# Nanobody variants against mollusc ribosomal protein L53

The target is a molluscan protein annotated as 39S ribosomal protein L53, mitochondrial-like; the sequence may be one domain of it.

Target sequence: MAHNRAISGILKNFQIRPIKKMIFKFDPYSSDVRAIREVLYALHSDKILSTNLNCVPKVDIMSDQSEPEMKVDFTDGQKVLFKTKNLTTLDVLLKLHGMCTEKDPKKLETSTIDTKSSRKKVSKK

Starting nanobody (VHH, 115 residues): QLQLVESGGGLVQAGGSMRLSCAASRNTDNYAVGWHRQAPGKQRELVAKIMSGGTNYADSVKGRFTISRDNTKNTVYLQMNSLKVEDTAVYYCAAASIFSDGIYWGQGTQVTVSS

Predicted starting complex, target first:
């Protein structure tokens, strides 16, 4: 119940601009794939997909004994693997959202332009 | 909500061929559709599965069985060649959604391979 509201909150401002490629490897018949399936569903929304038209989540079907994993390649060359068997949907979305926010080209461009103004907050307290 | 109906099973001589059909009540593009089998006294096992972008086979049937899909008929096929007595089982069609929980099963069809 409470995690559904938290998930909705994260997805409200979710963008995938810094993602080059996403691959979801899981066996839909397995009992340990709720998190990866829910993340896949969440990221297939038109709102989120429209933030990066060159990145559509891809799904690879695995054998019955394969553990679920999600691979994310970022445009800066970083590659991240989520082994989702023991993670919640919220765990994955929080981490991915944080990485996308940190690497957002719009945020980095704005931060560079605002260097002078932003320095006011760096001064000691 | 998704219904699956198998057909095409029966008796066949070893070395023969048989084609099973799994008719779905709607399009299965967002499902991993598979054939499973259960031999007497054994656990049910995956034989082959198909989804957008690929197919996968159990090692015991690789090279002999082919899974395919006709989206115009919402039907998934299992072509079984070079059949062995060990292939004797009840064959089940199943579909698992990639977006939601649940597995839909057909009623099963008997395949019997005689020597």
């Amino acid at each position: 119940m409470a995690h559904n509201r938290a998930i909705s909150g994260i997805l409200k401002n979710f963008q995938i601009r810094p993602i080059k490629k996403m691959i979801f490897k899981f066996d839909p018949y397995s009992s340990d794939v709720r998190a990866i399936r829910e993340v896949l569903y969440a990221l297939h929304s038109d709102k989120i997909l429209s933030t990066n038209l060159n990145c559509v989540p891809k799904v690879d079907i695995m054998s019955d004994q394969s553990e679920p994993e999600m691979k994310v390649d970022f445009t800066d060359g970083q590659k991240v693997l989520f082994k989702t068997k023991n993670l919640t949907t919220l765990d994955v979305l929080l981490k991915l959202h944080g990485m996308c926010t940190e690497k957002d080209p719009k945020k980095l461009e704005t931060s560079t332009i605002d260097t002078k103004s932003s320095r006011k907050k760096v001064s000691k307290k | 909500q998704l219904q699956l109906v198998e057909s095409g099973g029966g008796l066949v001589q070893a070395g023969g061929s048989m084609r099973l059909s799994c008719a779905a009540s709607r399009n299965t593009d967002n499902y991993a559709v598979g054939w499973h089998r259960q031999a007497p006294g054994k656990q049910r096992e995956l034989v082959a599965k198909i989804m957008s972008g690929g197919t996968n086979y159990a090692d015991s049937v690789k090279g002999r069985f082919t899974i395919s899909r006709d989206n115009t008929k919402n039907t998934v096929y299992l072509q079984m060649n070079s059949l062995k007595v060990e292939d004797t089982a009840v064959y089940y069609c199943a579909a698992a959604s990639i977006f939601s929980d649940g597995i839909y099963w057909g009623q099963g069809t008997q395949v019997t391979v005689s020597s």

The site on the target combines a helical face (Arg37, Leu40, Tyr41, His44) with two stretches that run from strand into loop, Phe26 to Tyr29 and Val59 to Asp64. Numbering is sequential along each chain and follows no antibody scheme. All structures and binding effects here are computed, not measured.

## 1. M51S

In the starting binder, Met51 of CDR2 rests against target Ile61. M51S is predicted to be highly beneficial for binding and is carried forward.

Ser51 keeps that contact and hydrogen-bonds to the Ile61 backbone. Binder Gly53 and Gly54 gain backbone hydrogen bonds to target Ile61 and Ser63, and binder Ile98 reaches target Phe26, while binder Ala32 loses its bond to target Tyr29. The smaller side chain probably lets CDR2 settle against the target strand.

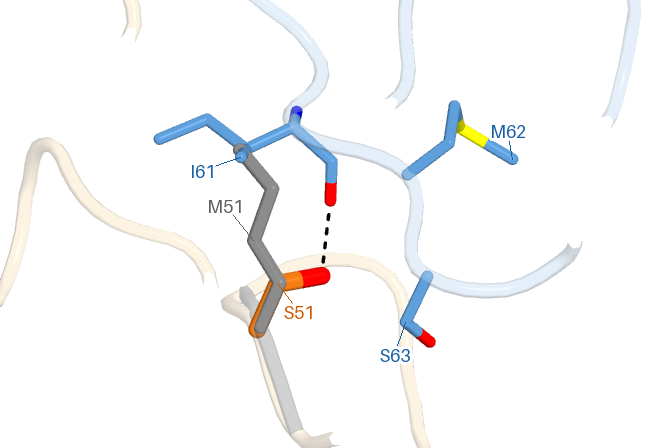
M51S near target Ile61, Met62 and Ser63, with the old binder laid onto the new pose (old side chain gray, new orange, target residues blue). The close-ups each come from a single predicted structure, whose polar contacts are dashed; the text goes by what most predictions agree on, which may be fewer bonds.

## 2. I98F

Binder Ile98, in CDR3, sits among target Phe26, Pro28, Leu40, Val59 and Ile61. I98F gives a much worse predicted binder. The mutant cannot be placed reliably on the target, perhaps because this hydrophobic pocket cannot hold a rigid ring.

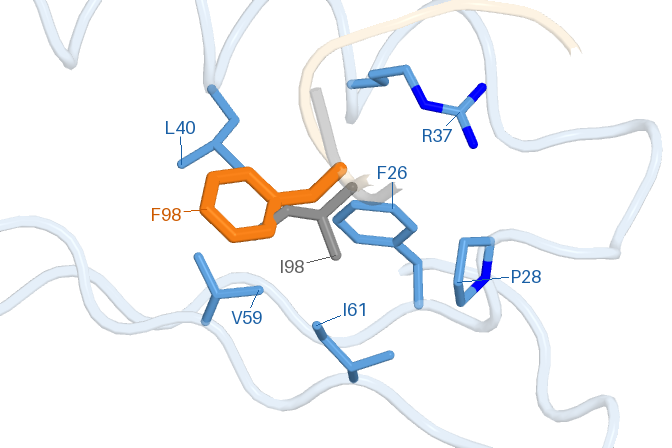
I98F with target Phe26, Pro28, Arg37, Leu40, Val59 and Ile61.

## 3. A96K

Ala96 in CDR3 touches target Pro28 and Tyr29. With A96K, the complex is predicted to form more readily, and the edit is kept.

Lys96 touches the same pair, while binder Ala94 and Ile103 lose contact with target Tyr29 and binder Asp101 loses a salt bridge to target Arg34. The longer side chain may cover the loop better, but the contacts do not clearly explain the gain.

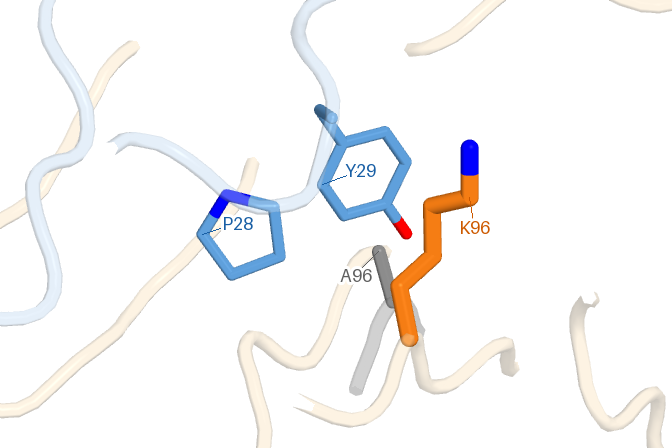
A96K beside target Pro28 and Tyr29.

## 4. K49V

Lys49 in CDR2 forms a salt bridge with target Asp27 and lies against target Tyr29 and Ser63. K49V is predicted to be roughly neutral for binding, and Lys49 stays.

Valine retains the packing without the salt bridge, and binder His36 and Ala94 gain contacts with target Tyr29. These gains may offset the loss, or the bridge may contribute little.

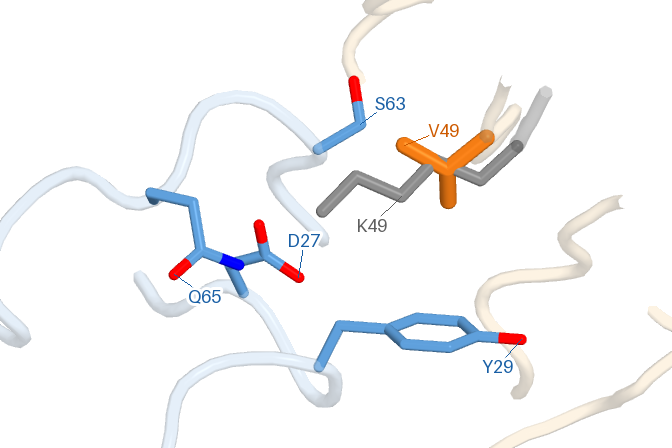
K49V with target Asp27, Tyr29, Ser63 and Gln65.

## 5. G54H

The backbone of CDR2 Gly54 hydrogen-bonds to target Ser63. G54H yields a far worse binder in the prediction.

His54 bonds to target Asp60 and touches Met62, but binder Gly34 and Gly53 lose their backbone bonds to target Tyr29 and Ile61. Glycine probably allows a close-fitting turn worth more than the new side-chain contacts.

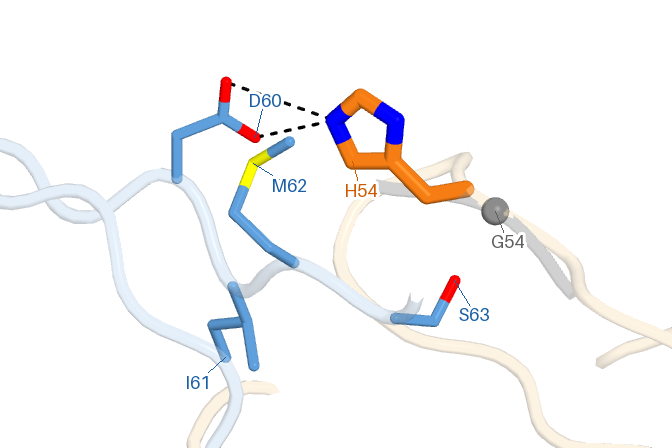
G54H alongside target Asp60 to Ser63.

## 6. F99S

Phe99 in CDR3 lies across Leu40, Tyr41 and His44 of the target helix. After F99S, the modelled complex forms much less readily.

Serine only grazes target Arg37 and Tyr41. Losing the ring's broad nonpolar surface likely outweighs the regained salt bridge between binder Asp101 and target Arg34.

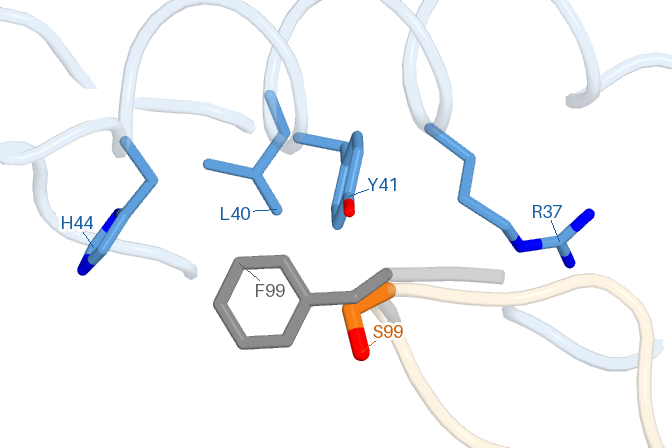
F99S facing target Arg37, Leu40, Tyr41 and His44.

## 7. G34N

Binder Gly34, in CDR1, makes a backbone hydrogen bond to target Tyr29. G34N is predicted to be strongly detrimental to binding.

Asn34 presses against Tyr29, which loses its bonds to binder positions 34 and 36. New hydrogen bonds from binder Ala32, Ser52 and Ala94 do not compensate. The added side chain seems to intrude on the tyrosine's space.

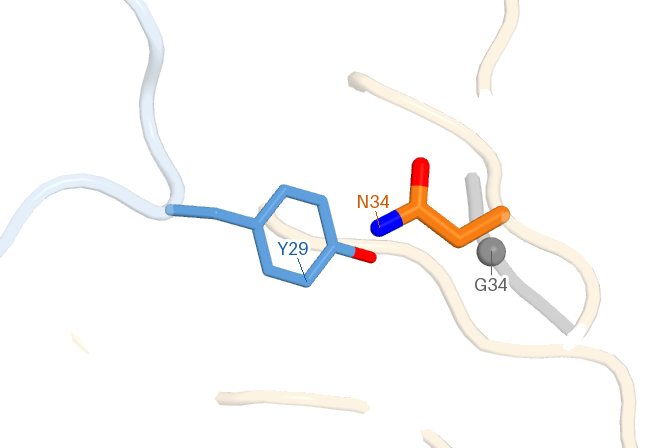
G34N next to target Tyr29.

## 8. K96E

Binder Lys96 lies along target Pro28 and Tyr29. K96E makes a much poorer predicted binder.

Glu96 touches the same residues, so the contacts leave this unexplained. A carboxylate may be costly to shield from water here. Simple charge pairing is a poor guide, since the nearby target Arg37 should prefer glutamate.

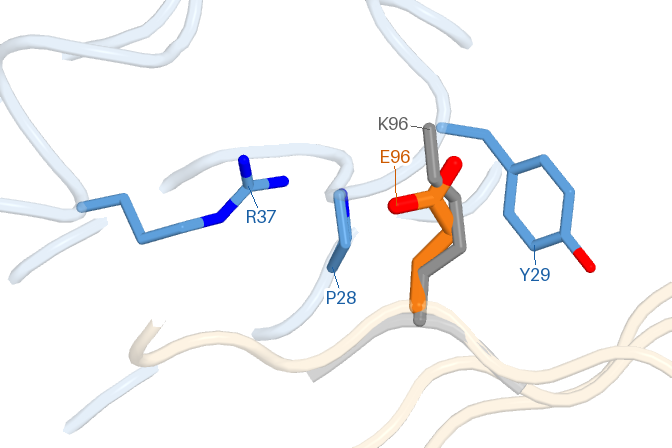
K96E with target Pro28, Tyr29 and Arg37.

## 9. D101Y

Asp101 in CDR3 forms a salt bridge with target Arg37. Upon D101Y, the complex is expected to form less readily.

Tyr101 contacts target Arg34 and Glu38, hydrogen-bonding to the latter. These interactions apparently fall short of the lost charge pair.

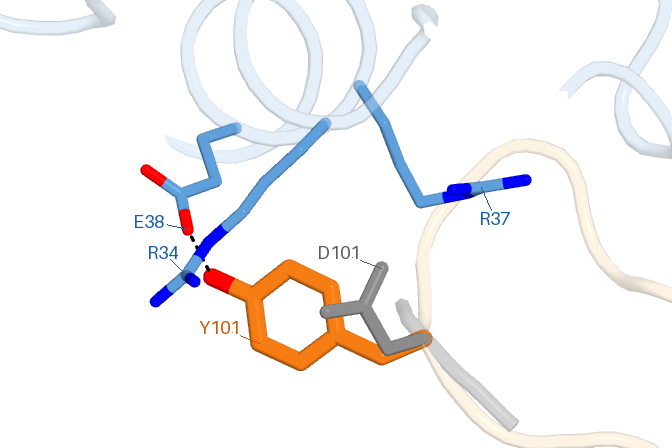
D101Y near target Arg34, Arg37 and Glu38.

## 10. A32V

Ala32 in CDR1 nestles against target Pro28 and Tyr29. Applied to the best design so far, A32V is predicted to be very harmful to binding.

Valine touches both residues, but binder Gly34 loses its backbone bond to Tyr29. The branched side chain may nudge the target loop away.

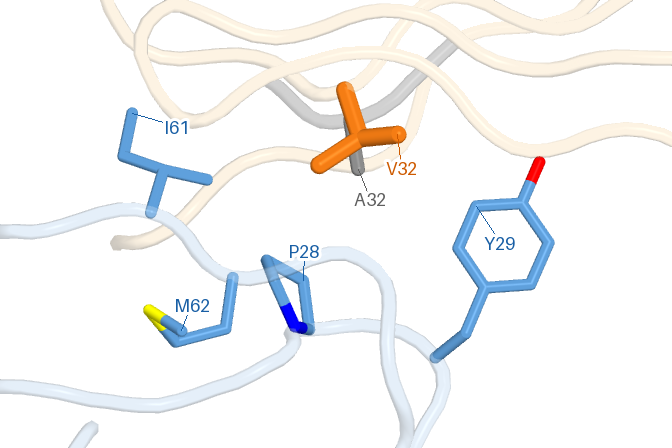
A32V with target Pro28, Tyr29, Ile61 and Met62.

## 11. A32F

This mutant replaces binder Ala32, beside target Pro28 and Tyr29, with an aromatic residue. The predicted result is a far worse binder. No dependable bound arrangement emerges; together with A32V, this suggests room for only a small side chain.

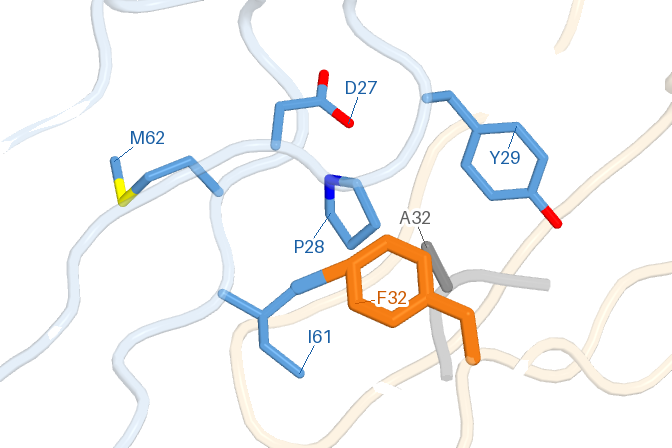
A32F with target Asp27, Pro28, Tyr29, Ile61 and Met62.

## 12. S51M

Binder Ser51 touches target Ile61 and bonds to its backbone. When S51M restores the starting residue, the complex is predicted to form far less readily.

The mutant's position on the target is uncertain. As in the first comparison, methionine lacks the hydroxyl and probably holds CDR2 away from the strand.

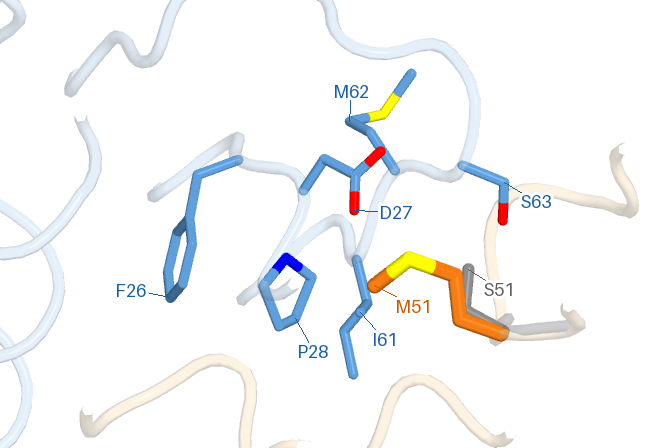
S51M laid onto the earlier design's pose, with target Phe26 to Pro28 and Ile61 to Ser63.

## 13. G53M

Gly53 in CDR2 shares a backbone-to-backbone hydrogen bond with target Ile61. G53M is predicted to benefit binding and joins the best design so far.

Met53 preserves the bond and lies over target Asp60, Ile61 and Met62, while binder Ser52 gains a bond to the Ile61 backbone. The flexible side chain likely adds buried surface without disturbing the backbone pairing.

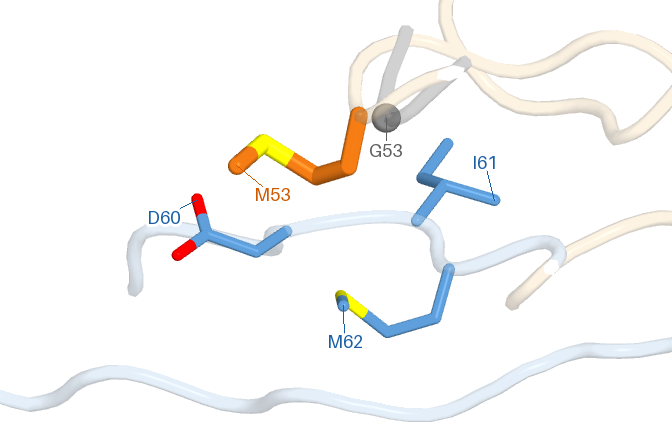
G53M beside target Asp60, Ile61 and Met62.

## 14. I98L

Binder Ile98 now contacts target Phe26, Leu40, Val59 and Ile61. I98L gives a much weaker binder by prediction, with no reliable placement on the target. Leucine matches isoleucine in size but branches differently, so this result and I98F suggest that the pocket selects for shape.

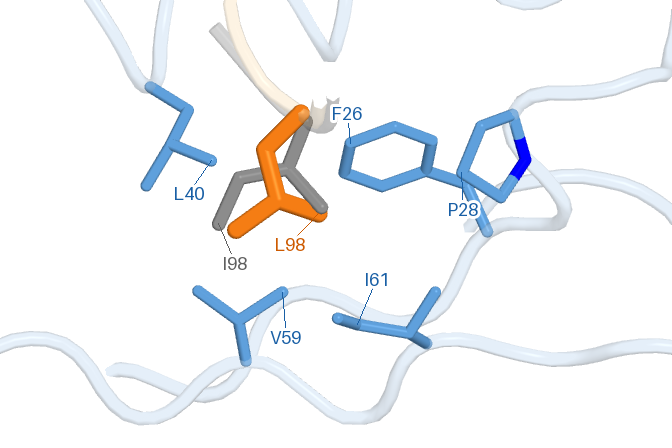
I98L among target Phe26, Pro28, Leu40, Val59 and Ile61.

## 15. N56G

Asn56 in CDR2 touches target Ser63 and hydrogen-bonds to its backbone. With N56G, the computed complex forms less readily.

Gly56 hardly reaches Ser63. The missing amide bond is the likely cost, possibly along with a floppier loop.

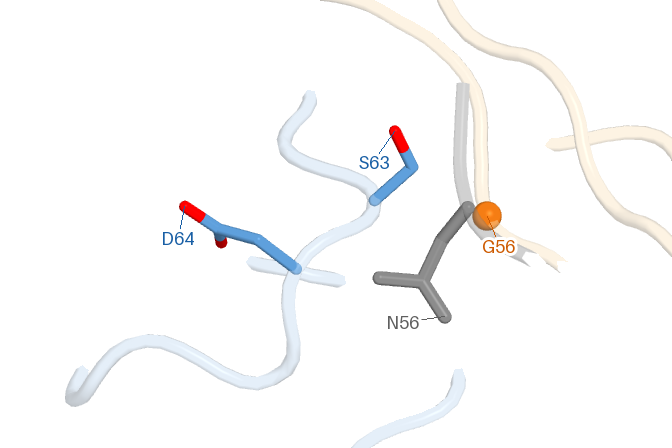
N56G near target Ser63 and Asp64.

## 16. M53S

Binder Met53 covers target Asp60, Ile61 and Met62 and pairs with the Ile61 backbone. M53S is predicted to be detrimental to binding, so methionine stays.

Ser53 bonds to the Ile61 backbone but packs only against Met62, which suggests that methionine's value lies in its wider coverage.

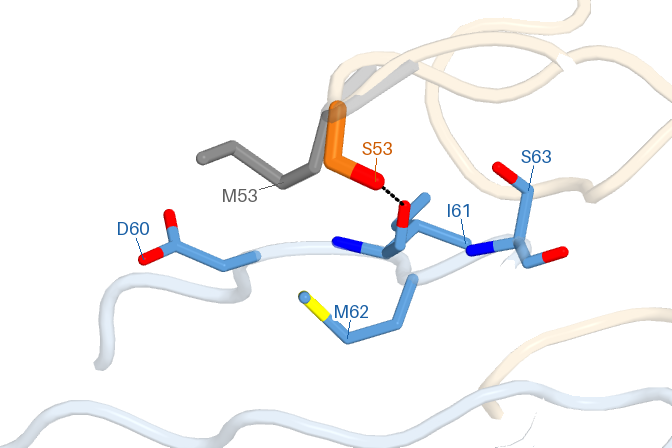
M53S alongside target Asp60 to Ser63.

## The best design

The best design overall is mutant 13, which carries M51S, A96K and G53M. It is predicted to bind far better than the start, with a confidently modelled interface.

Final sequence: QLQLVESGGGLVQAGGSMRLSCAASRNTDNYAVGWHRQAPGKQRELVAKISSMGTNYADSVKGRFTISRDNTKNTVYLQMNSLKVEDTAVYYCAAKSIFSDGIYWGQGTQVTVSS

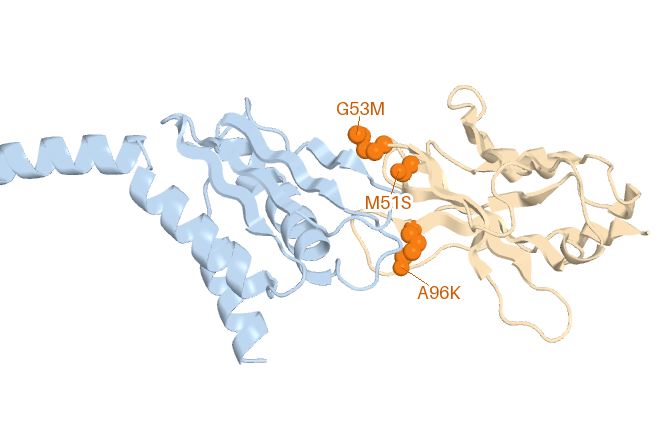
The final complex, with the target pale blue, the binder pale orange and side chains that differ from the start as orange spheres.

## What this target wants from a binder

The predictions favor a CDR2 that hydrogen-bonds closely along target Ile61 to Ser63. That means a small hydroxyl side chain at binder position 51, a long nonpolar one at 53, glycine at 54 and asparagine at 56. Position 49 accepts lysine or valine.

In CDR3, they favor isoleucine at 98 for the hydrophobic pocket, phenylalanine at 99 against the helix and aspartate at 101 opposite target Arg37. At binder position 96, lysine is preferred to alanine, and glutamate is best avoided.

Around target Pro28 and Tyr29, they favor keeping binder Ala32 and Gly34 small. The largest predicted penalties come with added bulk at binder positions 32, 34, 51 or 54, a different shape at 98, loss of the ring at 99 and charge reversal at 96.